The target was flavodoxin, from bacteria.

Target sequence: MRILLAYDSLSGNTKMVADEIEERLISEGHEVVSFRVSPLAEYPLDEDFDLYVLGAWTVDYGRTPPDMKDFIAELAVKPKNVAIFGTGETQWGMDFYCGAVDRMAKYFGTSYPTLKIEQMPHTEQDVADIDNWVKKILALRSGIK

Starting binder: PDRPLTKEDAEEFRRQFRKLRDAMRAAGGDSPEVARKHVADLERLLKRVGNSEVAKNIKEYLNL

Co-folded model of the target and the binder:
Amino acid sequence: MRILLAYDSLSGNTKMVADEIEERLISEGHEVVSFRVSPLAEYPLDEDFDLYVLGAWTVDYGRTPPDMKDFIAELAVKPKNVAIFGTGETQWGMDFYCGAVDRMAKYFGTSYPTLKIEQMPHTEQDVADIDNWVKKILALRSGIK
Amino acid sequence: PDRPLTKEDAEEFRRQFRKLRDAMRAAGGDSPEVARKHVADLERLLKRVGNSEVAKNIKEYLNL
């Protein structure tokens, strides 16, 4: 498949998750067009992808970061196959934990499971969660069992 | 029934969206009045070119 992987990252935490995801998508034999969203980036918005994998950190009060909001607006359409991941901090309370992931998932109306990683993938469980999530979203997209 | 966006219409939509982006950032990122005004303009553009789905989606942008 041809997969778009787009992420917003402040400190590199979300980028580390995105790198783990990209590595696994490539190892499964897929083409990945990956980039960090920014106001100066040119996006491949005239192309249709088989799967959209979007990731963000969370800003104050559980909101989506501005550069990811702007990317979503410029995308304009809601593709059928969108999977959302992100990073957050539990120390600010569970009401706001990875709120950007929840807002993006609601916006796209996705049936794909979300992936939420606290800070960065630094435990064996975090790595296992990423691995299992990638396998699950690819199985759902293929429809082949 | 929606008409697919032409390349020209998509480019115009993105130009107009970038005006909204710049206005929001100049206002500190949380100006509901500026956002609503520009979203209404974008909605009118999208309805004029016959794409009601994208017009609906840009209204939802405010909730991200």
């Amino acid at each position: 498949m041809r997969i778009l992987l787009a992420y917003d990252s402040l400190s590199g935490n979300t980028k580390m998750v995105a790198d783990e995801i990209e590595e696994r998508l490539i190892s499964e034999g897929h083409e990945v067009v990956s980039f960090r969203v920014s106001p100066l980036a040119e996006y491949p918005l005239d192309e249709d992808f088989d799967l959209y994998v979007l990731g963000a950190w969370t800003v104050d009060y559980g909101r989506t970061p501005p550069d990811m909001k702007d990317f979503i607006a410029e995308l304009a359409v809601k593709p059928k196959n969108v999977a959302i991941f992100g990073t957050g901090e539990t120390q600010w309370g569970m009401d706001f934990y990875c709120g950007a992931v929840d807002r993006m998932a609601k916006y796209f109306g996705t049936s794909y499971p979300t992936l939420k990683i606290e800070q960065m993938p630094h435990t064996e469980q975090d790595v296992a969660d990423i691995d299992n999530w990638v396998k699950k979203i690819l199985a759902l997209r293929s429809g082949i069992k | 029934p929606d008409r697919p966006l032409t390349k020209e219409d998509a480019e115009e939509f993105r130009r107009q969206f970038r005006k909204l982006r710049d206005a929001m950032r100049a206002a500190g990122g949380d100006s509901p009045e500026v956002a609503r005004k520009h979203v209404a303009d974008l909605e009118r553009l999208l309805k004029r070119v016959g794409n009601s789905e994208v017009a609906k989606n840009i209204k939802e942008y405010l909730n991200l």

Every structure and outcome here was computed, with binding judged from predicted complexes rather than measured.

Round 1 tried p.Leu64Asp. The binder's C-terminal leucine had rested against target Lys69, Ile72, Arg103, Met104 and Tyr107. With aspartate there, the binder's hold was predicted to tighten. Asp64 gave up most of that packing but formed salt bridges with Lys69 and Arg103, while binder Arg18 gained hydrogen bonds to the backbone of target Pro39 and Ala41. Either could have helped. This became the baseline.

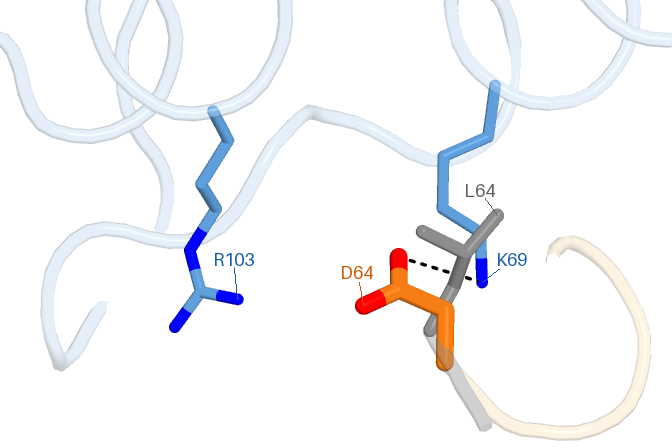
Close-up of p.Leu64Asp by target Lys69 and Arg103, with the old binder laid onto the new pose, the old side chain gray, the new one orange and target residues blue. Only one of the repeated predictions is pictured each time, with dashes for its possible hydrogen bonds; the text counts only contacts that most of the models share.

Round 2 combined p.Arg14Leu/p.Glu53Asn/p.Glu60Asp. Arg14 had touched target Leu45, paired with Asp46 and hydrogen-bonded to the Glu74 backbone. Glu53 had contacted target Val77 and the Lys78 backbone, and Glu60 had met Lys78 and Tyr107. The trio was predicted to impair binding severely. No reliable complex emerged, and this round alone could not apportion the blame.

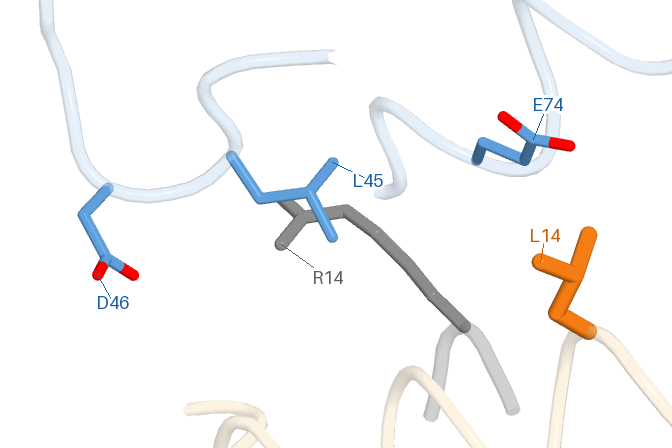
The p.Arg14Leu site with target Leu45, Asp46 and Glu74.

Round 3 tested p.Glu11Arg in the first helix, where the glutamate had sat close to another negative charge, target Asp46. The takeaway was that predicted binding improved. Arg11 formed a salt bridge with Asp46, and binder Lys7 gained a hydrogen bond to that residue's backbone. Removing the repulsion was a likely reason, and the mutation joined the baseline.

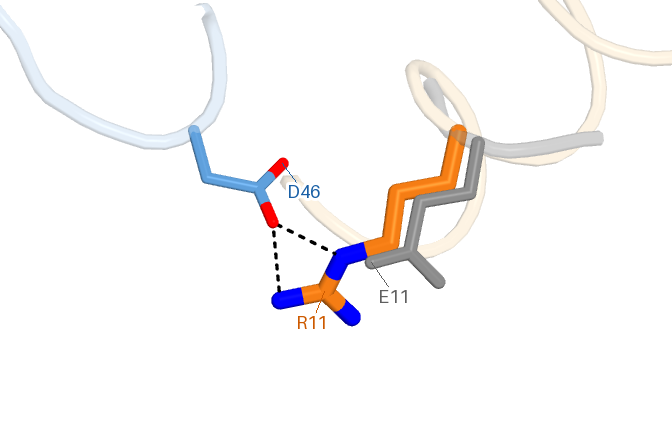
The p.Glu11Arg mutation beside target Asp46.

Round 4 made p.Arg18Lys. This first-helix arginine had lain against target Glu74, formed a salt bridge with it and hydrogen-bonded to the backbone of Pro39 and Ala41. The modelled interaction suffered. Lysine kept the salt bridge but lost the rest. Charge alone was apparently not enough, since arginine's broad guanidinium group can serve several acceptors more readily than lysine's single amine.

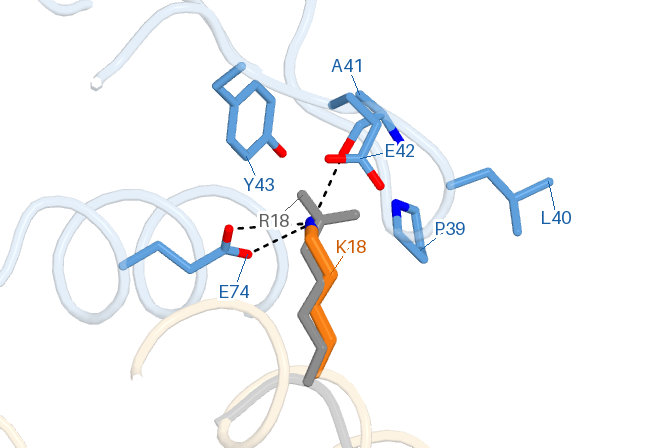
The p.Arg18Lys mutation near target Pro39, Ala41 and Glu74.

Round 5 introduced p.Arg21Glu, one helical turn along. Arg21 had touched target Pro39 and Asp70 and donated a hydrogen bond to the Pro39 backbone. With glutamate present, the hold was expected to loosen drastically, and the binder could not be placed with confidence. The mutation presumably both removed a donor and brought negative charge up to an acidic surface.

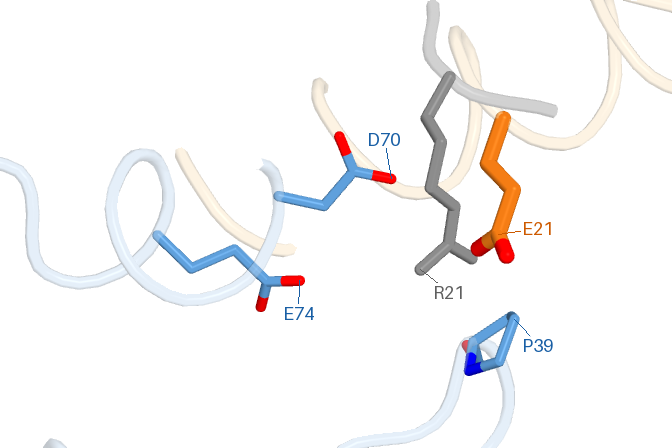
The p.Arg21Glu variant laid onto the earlier pose, with target Pro39, Asp70 and Glu74.

Round 6 moved to the third helix with p.Asn57Met. The asparagine had hydrogen-bonded to the backbone of target Ala76. This mutation weakened computed binding by a wide margin. Methionine packed against target Ala73 and Tyr107 but could not supply that bond. Binder Glu53 also lost its contacts, and binder Tyr61 its hydrogen bond to target Asp70, suggesting that the longer side chain unsettled the helix's fit.

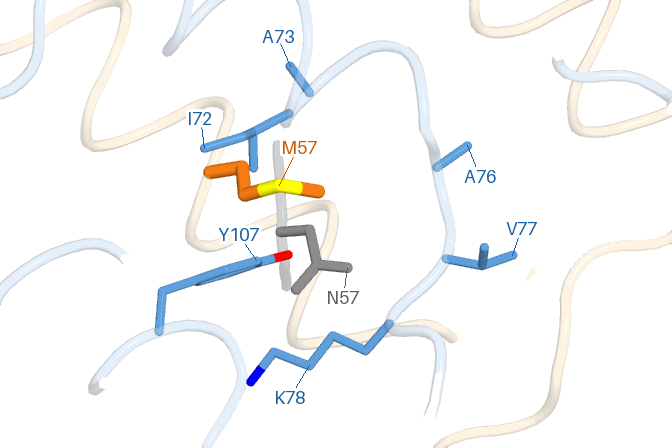
The p.Asn57Met mutation among target Ala73, Ala76 and Tyr107.

Round 7 bundled p.Ala23Lys/p.Asn57Thr/p.Asp64Leu. Ala23 had made no lasting target contact, Asn57 had bonded to the target's Ala76 backbone, and Asp64 had paired with target Lys69. In the prediction, binding deteriorated. Lys23 stayed clear of the target, Thr57 kept the Ala76 bond and added one from its backbone to target Tyr107, and Leu64 recovered its original packing. Binder Glu53 lost its bond to target Lys78, but the contacts singled out no culprit. The round 3 baseline stood.

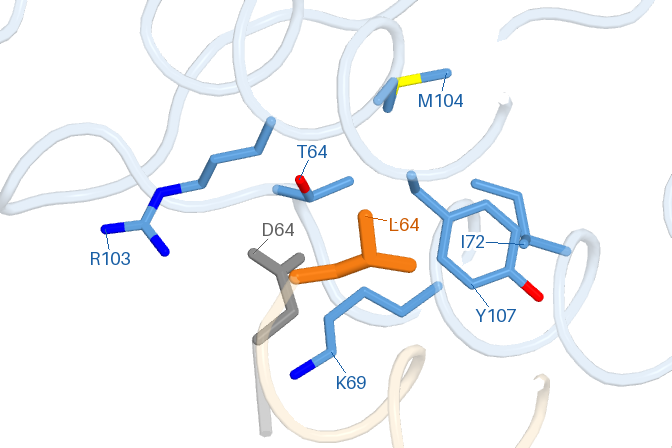
The p.Asp64Leu mutation, with the old binder laid onto the new pose, by target Thr64, Lys69, Ile72, Arg103, Met104 and Tyr107.

Round 8 tried p.Glu53Gln. This third-helix glutamate had leaned on target Val77 and hydrogen-bonded to the Lys78 backbone. The computed interaction weakened. Despite its similar size, glutamine held no steady contact with the target. A carboxylate is the stronger hydrogen-bond acceptor, which may have helped keep the original side chain against this loop.

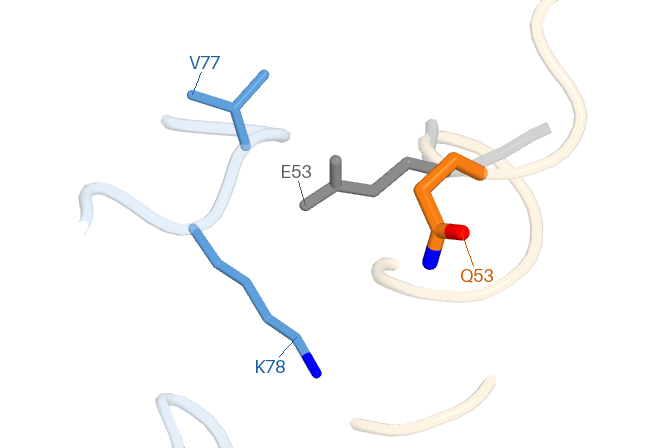
The p.Glu53Gln mutation beside target Val77 and Lys78.

Round 9 tested p.Glu60Met, farther along that helix. Glu60 had packed against target Tyr107 and, in earlier models, had also paired with Lys78. Given methionine, the binder's grip was predicted to slacken. Met60 found no lasting partner, and binder Glu53, Tyr61 and Asp64 each lost a contact. An acidic residue probably suited the neighborhood of that lysine better than a flexible nonpolar one.

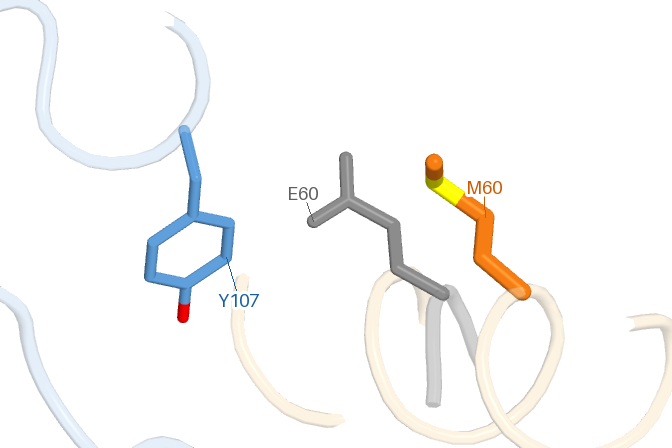
The p.Glu60Met mutation near target Tyr107.

Round 10 made p.Val54Ile, at a third-helix valine that had rested on target Ala76. The mutation was expected to impair binding. Isoleucine touched the same alanine and nothing new, while binder Glu53 lost its contacts with target Val77 and Lys78. The extra carbon may have crowded an already snug fit.

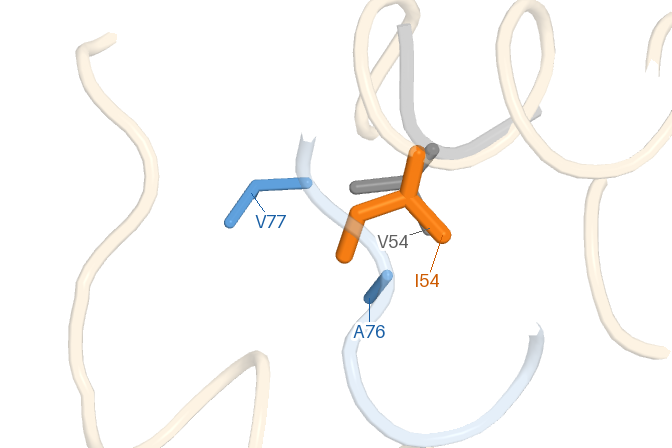
The p.Val54Ile mutation against target Ala76 and Val77.

Round 11 returned to the first helix with p.Phe17Leu. The ring had spread across target Asp70, Ala73 and Glu74. The upshot was a steep fall in predicted binding. Leucine still reached Ala73 and Glu74 but not Asp70, which binder Tyr61 also stopped packing against. A broad, flat side chain seemed to cover this stretch of target helix in a way the smaller, branched one could not.

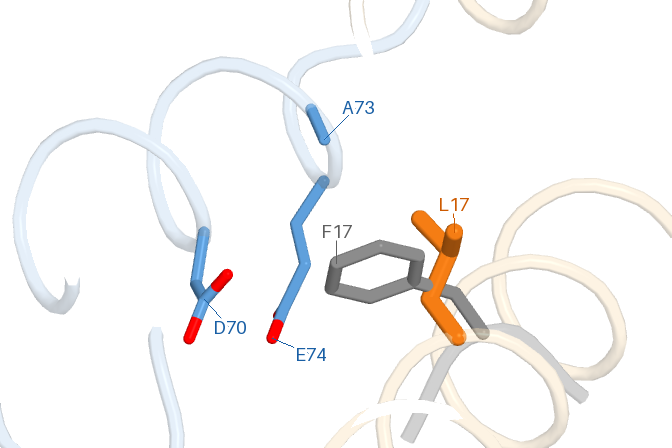
The p.Phe17Leu mutation over target Asp70, Ala73 and Glu74.

Round 12 tried p.Arg18Leu, replacing the arginine that linked target Glu74 with the backbone of Pro39 and Ala41. The modelled interaction suffered badly, and no trustworthy binding arrangement was found. Together with round 4, this suggested a gradation: lysine retained the charge and cost something, while leucine offered neither charge nor donors and cost far more.

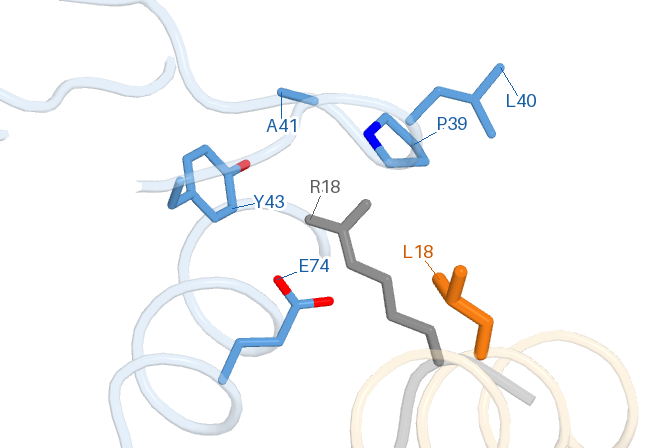
The p.Arg18Leu site with target Pro39, Ala41 and Glu74.

Round 13 took p.Arg14Leu on its own. Arg14 had packed against target Leu45 and Glu74, with a salt bridge to Asp46 and a hydrogen bond to the Glu74 backbone. With leucine there, the hold was expected to loosen sharply. The complex was again too uncertain to read. Nonpolar bulk apparently could not replace the polar contacts, and this mutation alone could have explained round 2.

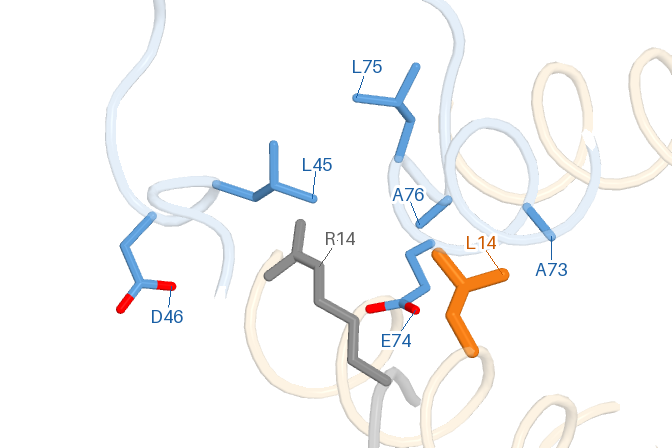
The p.Arg14Leu variant laid onto the earlier pose, with target Leu45, Asp46 and Glu74.

Round 14 tested p.Arg14Trp, at the same arginine between target Leu45, Asp46 and Glu74. It was predicted to harm binding greatly, and it gave no dependable complex. Tryptophan offered a large surface and a hydrogen-bond donor but no charge. Both replacements therefore pointed to a need for a long, positively charged side chain here.

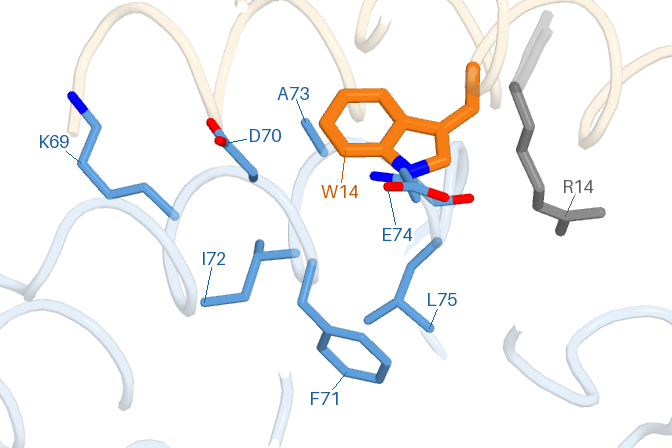
The p.Arg14Trp variant laid onto the earlier pose, near target Asp70, Ala73 and Glu74.

Round 15 made p.Arg11Lys. Arg11 had lain against target Asp46 and formed a salt bridge with it. Here the takeaway was that predicted binding held about steady. Lysine kept the packing without the salt bridge, suggesting that round 3 owed more to replacing the negative charge than to one particular ion pair. The baseline kept arginine.

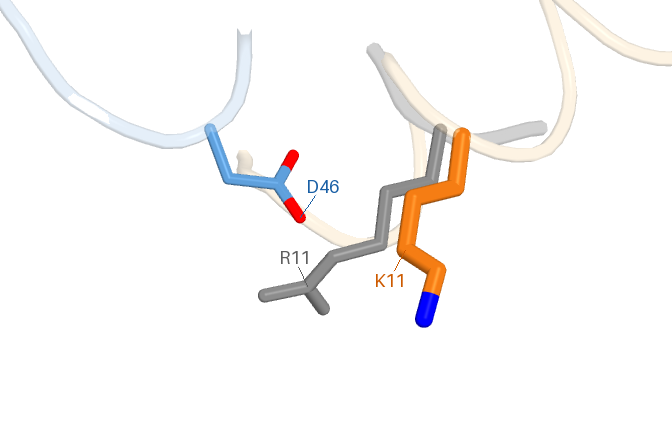
The p.Arg11Lys mutation beside target Asp46.

Round 16 introduced p.Glu53Ile, at the glutamate touching target Val77 and the Lys78 backbone. The predicted interaction suffered. Like glutamine, isoleucine made no persistent contact, even with a valine nearby. Binder Tyr61 also shifted from target Asp70 and Ala73 toward Ile72. Both substitutions suggested that glutamate helped seat the third helix.

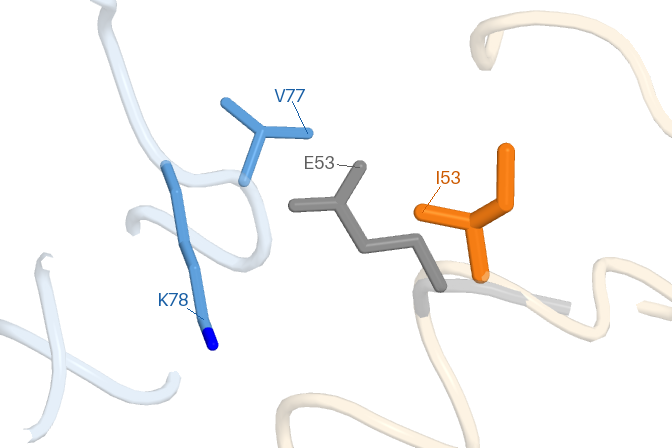
The p.Glu53Ile mutation near target Val77 and Lys78.

Round 17 tried p.Asp64Leu alone. In the baseline, Asp64 had touched only target Lys69, with which it formed a salt bridge. With leucine restored, the hold was predicted to tighten. Leu64 packed against target Lys69, Ile72, Arg103, Met104 and Tyr107, and its backbone hydrogen-bonded to target Thr64. Binder Ile58 reached target Ala73, and binder Asn63 regained its backbone bond to target Arg103. This became the baseline.

That reversed round 1, now with Arg11 present. The contacts did not explain the switch, though the Thr64 bonds had been absent from the starting model. It also implied that the loss in round 7 involved p.Ala23Lys, p.Asn57Thr or both.

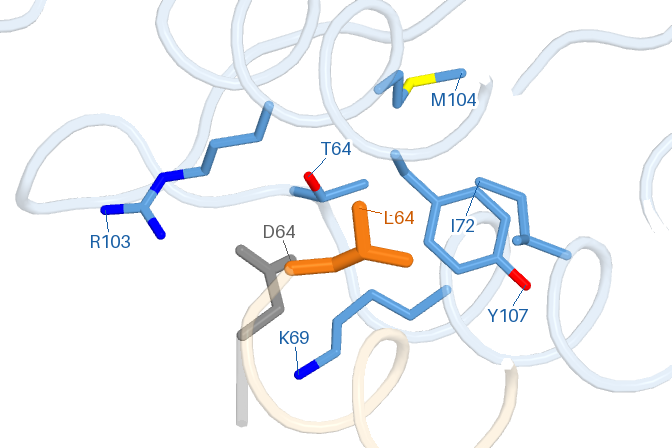
The p.Asp64Leu mutation, with the old binder laid onto the new pose, among target Thr64, Lys69, Ile72, Arg103, Met104 and Tyr107.

Round 18 combined p.Lys37Arg/p.His38Tyr/p.Lys59His. The first two positions lay in the second helix and the other in the third, and none had steadily touched the target. Together the mutations were predicted to improve binding. The new residues made no steady target contacts either, but binder Arg21 gained a salt bridge with target Asp70. Any benefit was presumably indirect and could not be credited to one mutation. All three were kept.

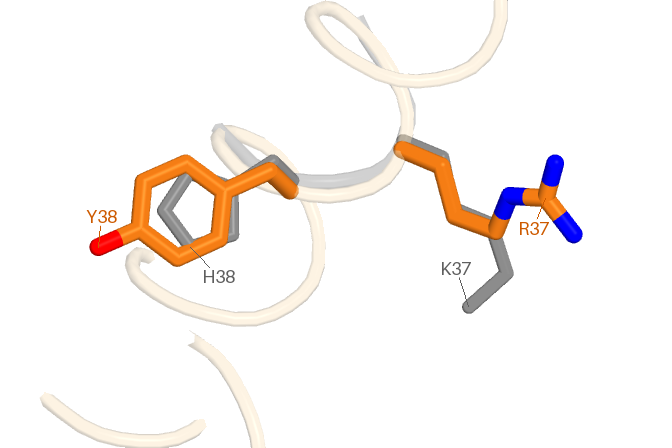
The p.Lys37Arg/p.His38Tyr mutations, with no target residue close enough to draw.

That variant was the best overall, with a confidently modelled interface and far better predicted binding than the start. Its net changes were p.Glu11Arg/p.Lys37Arg/p.His38Tyr/p.Lys59His.

Final binder: PDRPLTKEDAREFRRQFRKLRDAMRAAGGDSPEVARRYVADLERLLKRVGNSEVAKNIHEYLNL

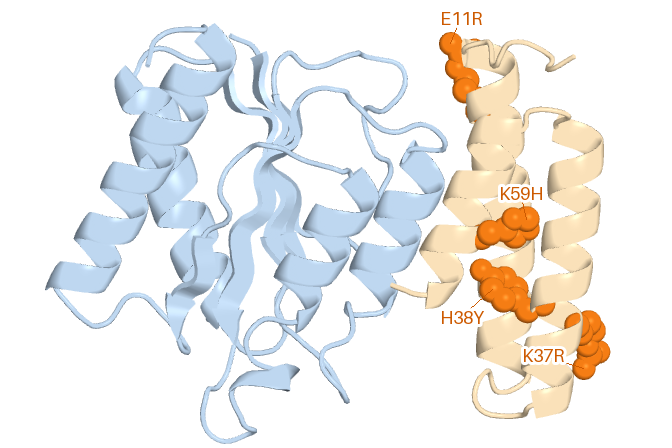
The whole final complex, with the target pale blue, the binder pale orange and side chains that differ from the start as orange spheres.

For this target, the predictions favored a positively charged first helix facing the acidic Asp46, Asp67, Asp70 and Glu74. Binder positions 14, 18 and 21 did best with arginine, which can pair with carboxylates and also bond to exposed backbone. Position 11 accepted arginine or lysine, and Arg25, never varied, paired with Asp67 and Asp70. Amid these charges, binder Phe17 was favored over leucine for covering the target helix around Ala73.

On the binder's third helix, the predictions favored a close fit: Glu53 by target Val77, a compact Val54 on Ala76, Asn57 bonding to the Ala76 backbone, and Glu60 by Lys78 and Tyr107. Binder Tyr61, also never varied, hydrogen-bonded to target Asp70. Position 64 depended on context, with leucine against target Ile72 and Tyr107 preferred once Arg11 was present.

The changes to avoid, by these predictions, were acidic residues at binder positions 11 or 21, hydrophobic replacements for Arg14, Arg18 or the polar contacts of the third helix, and even conservative swaps at 18, 53 and 54.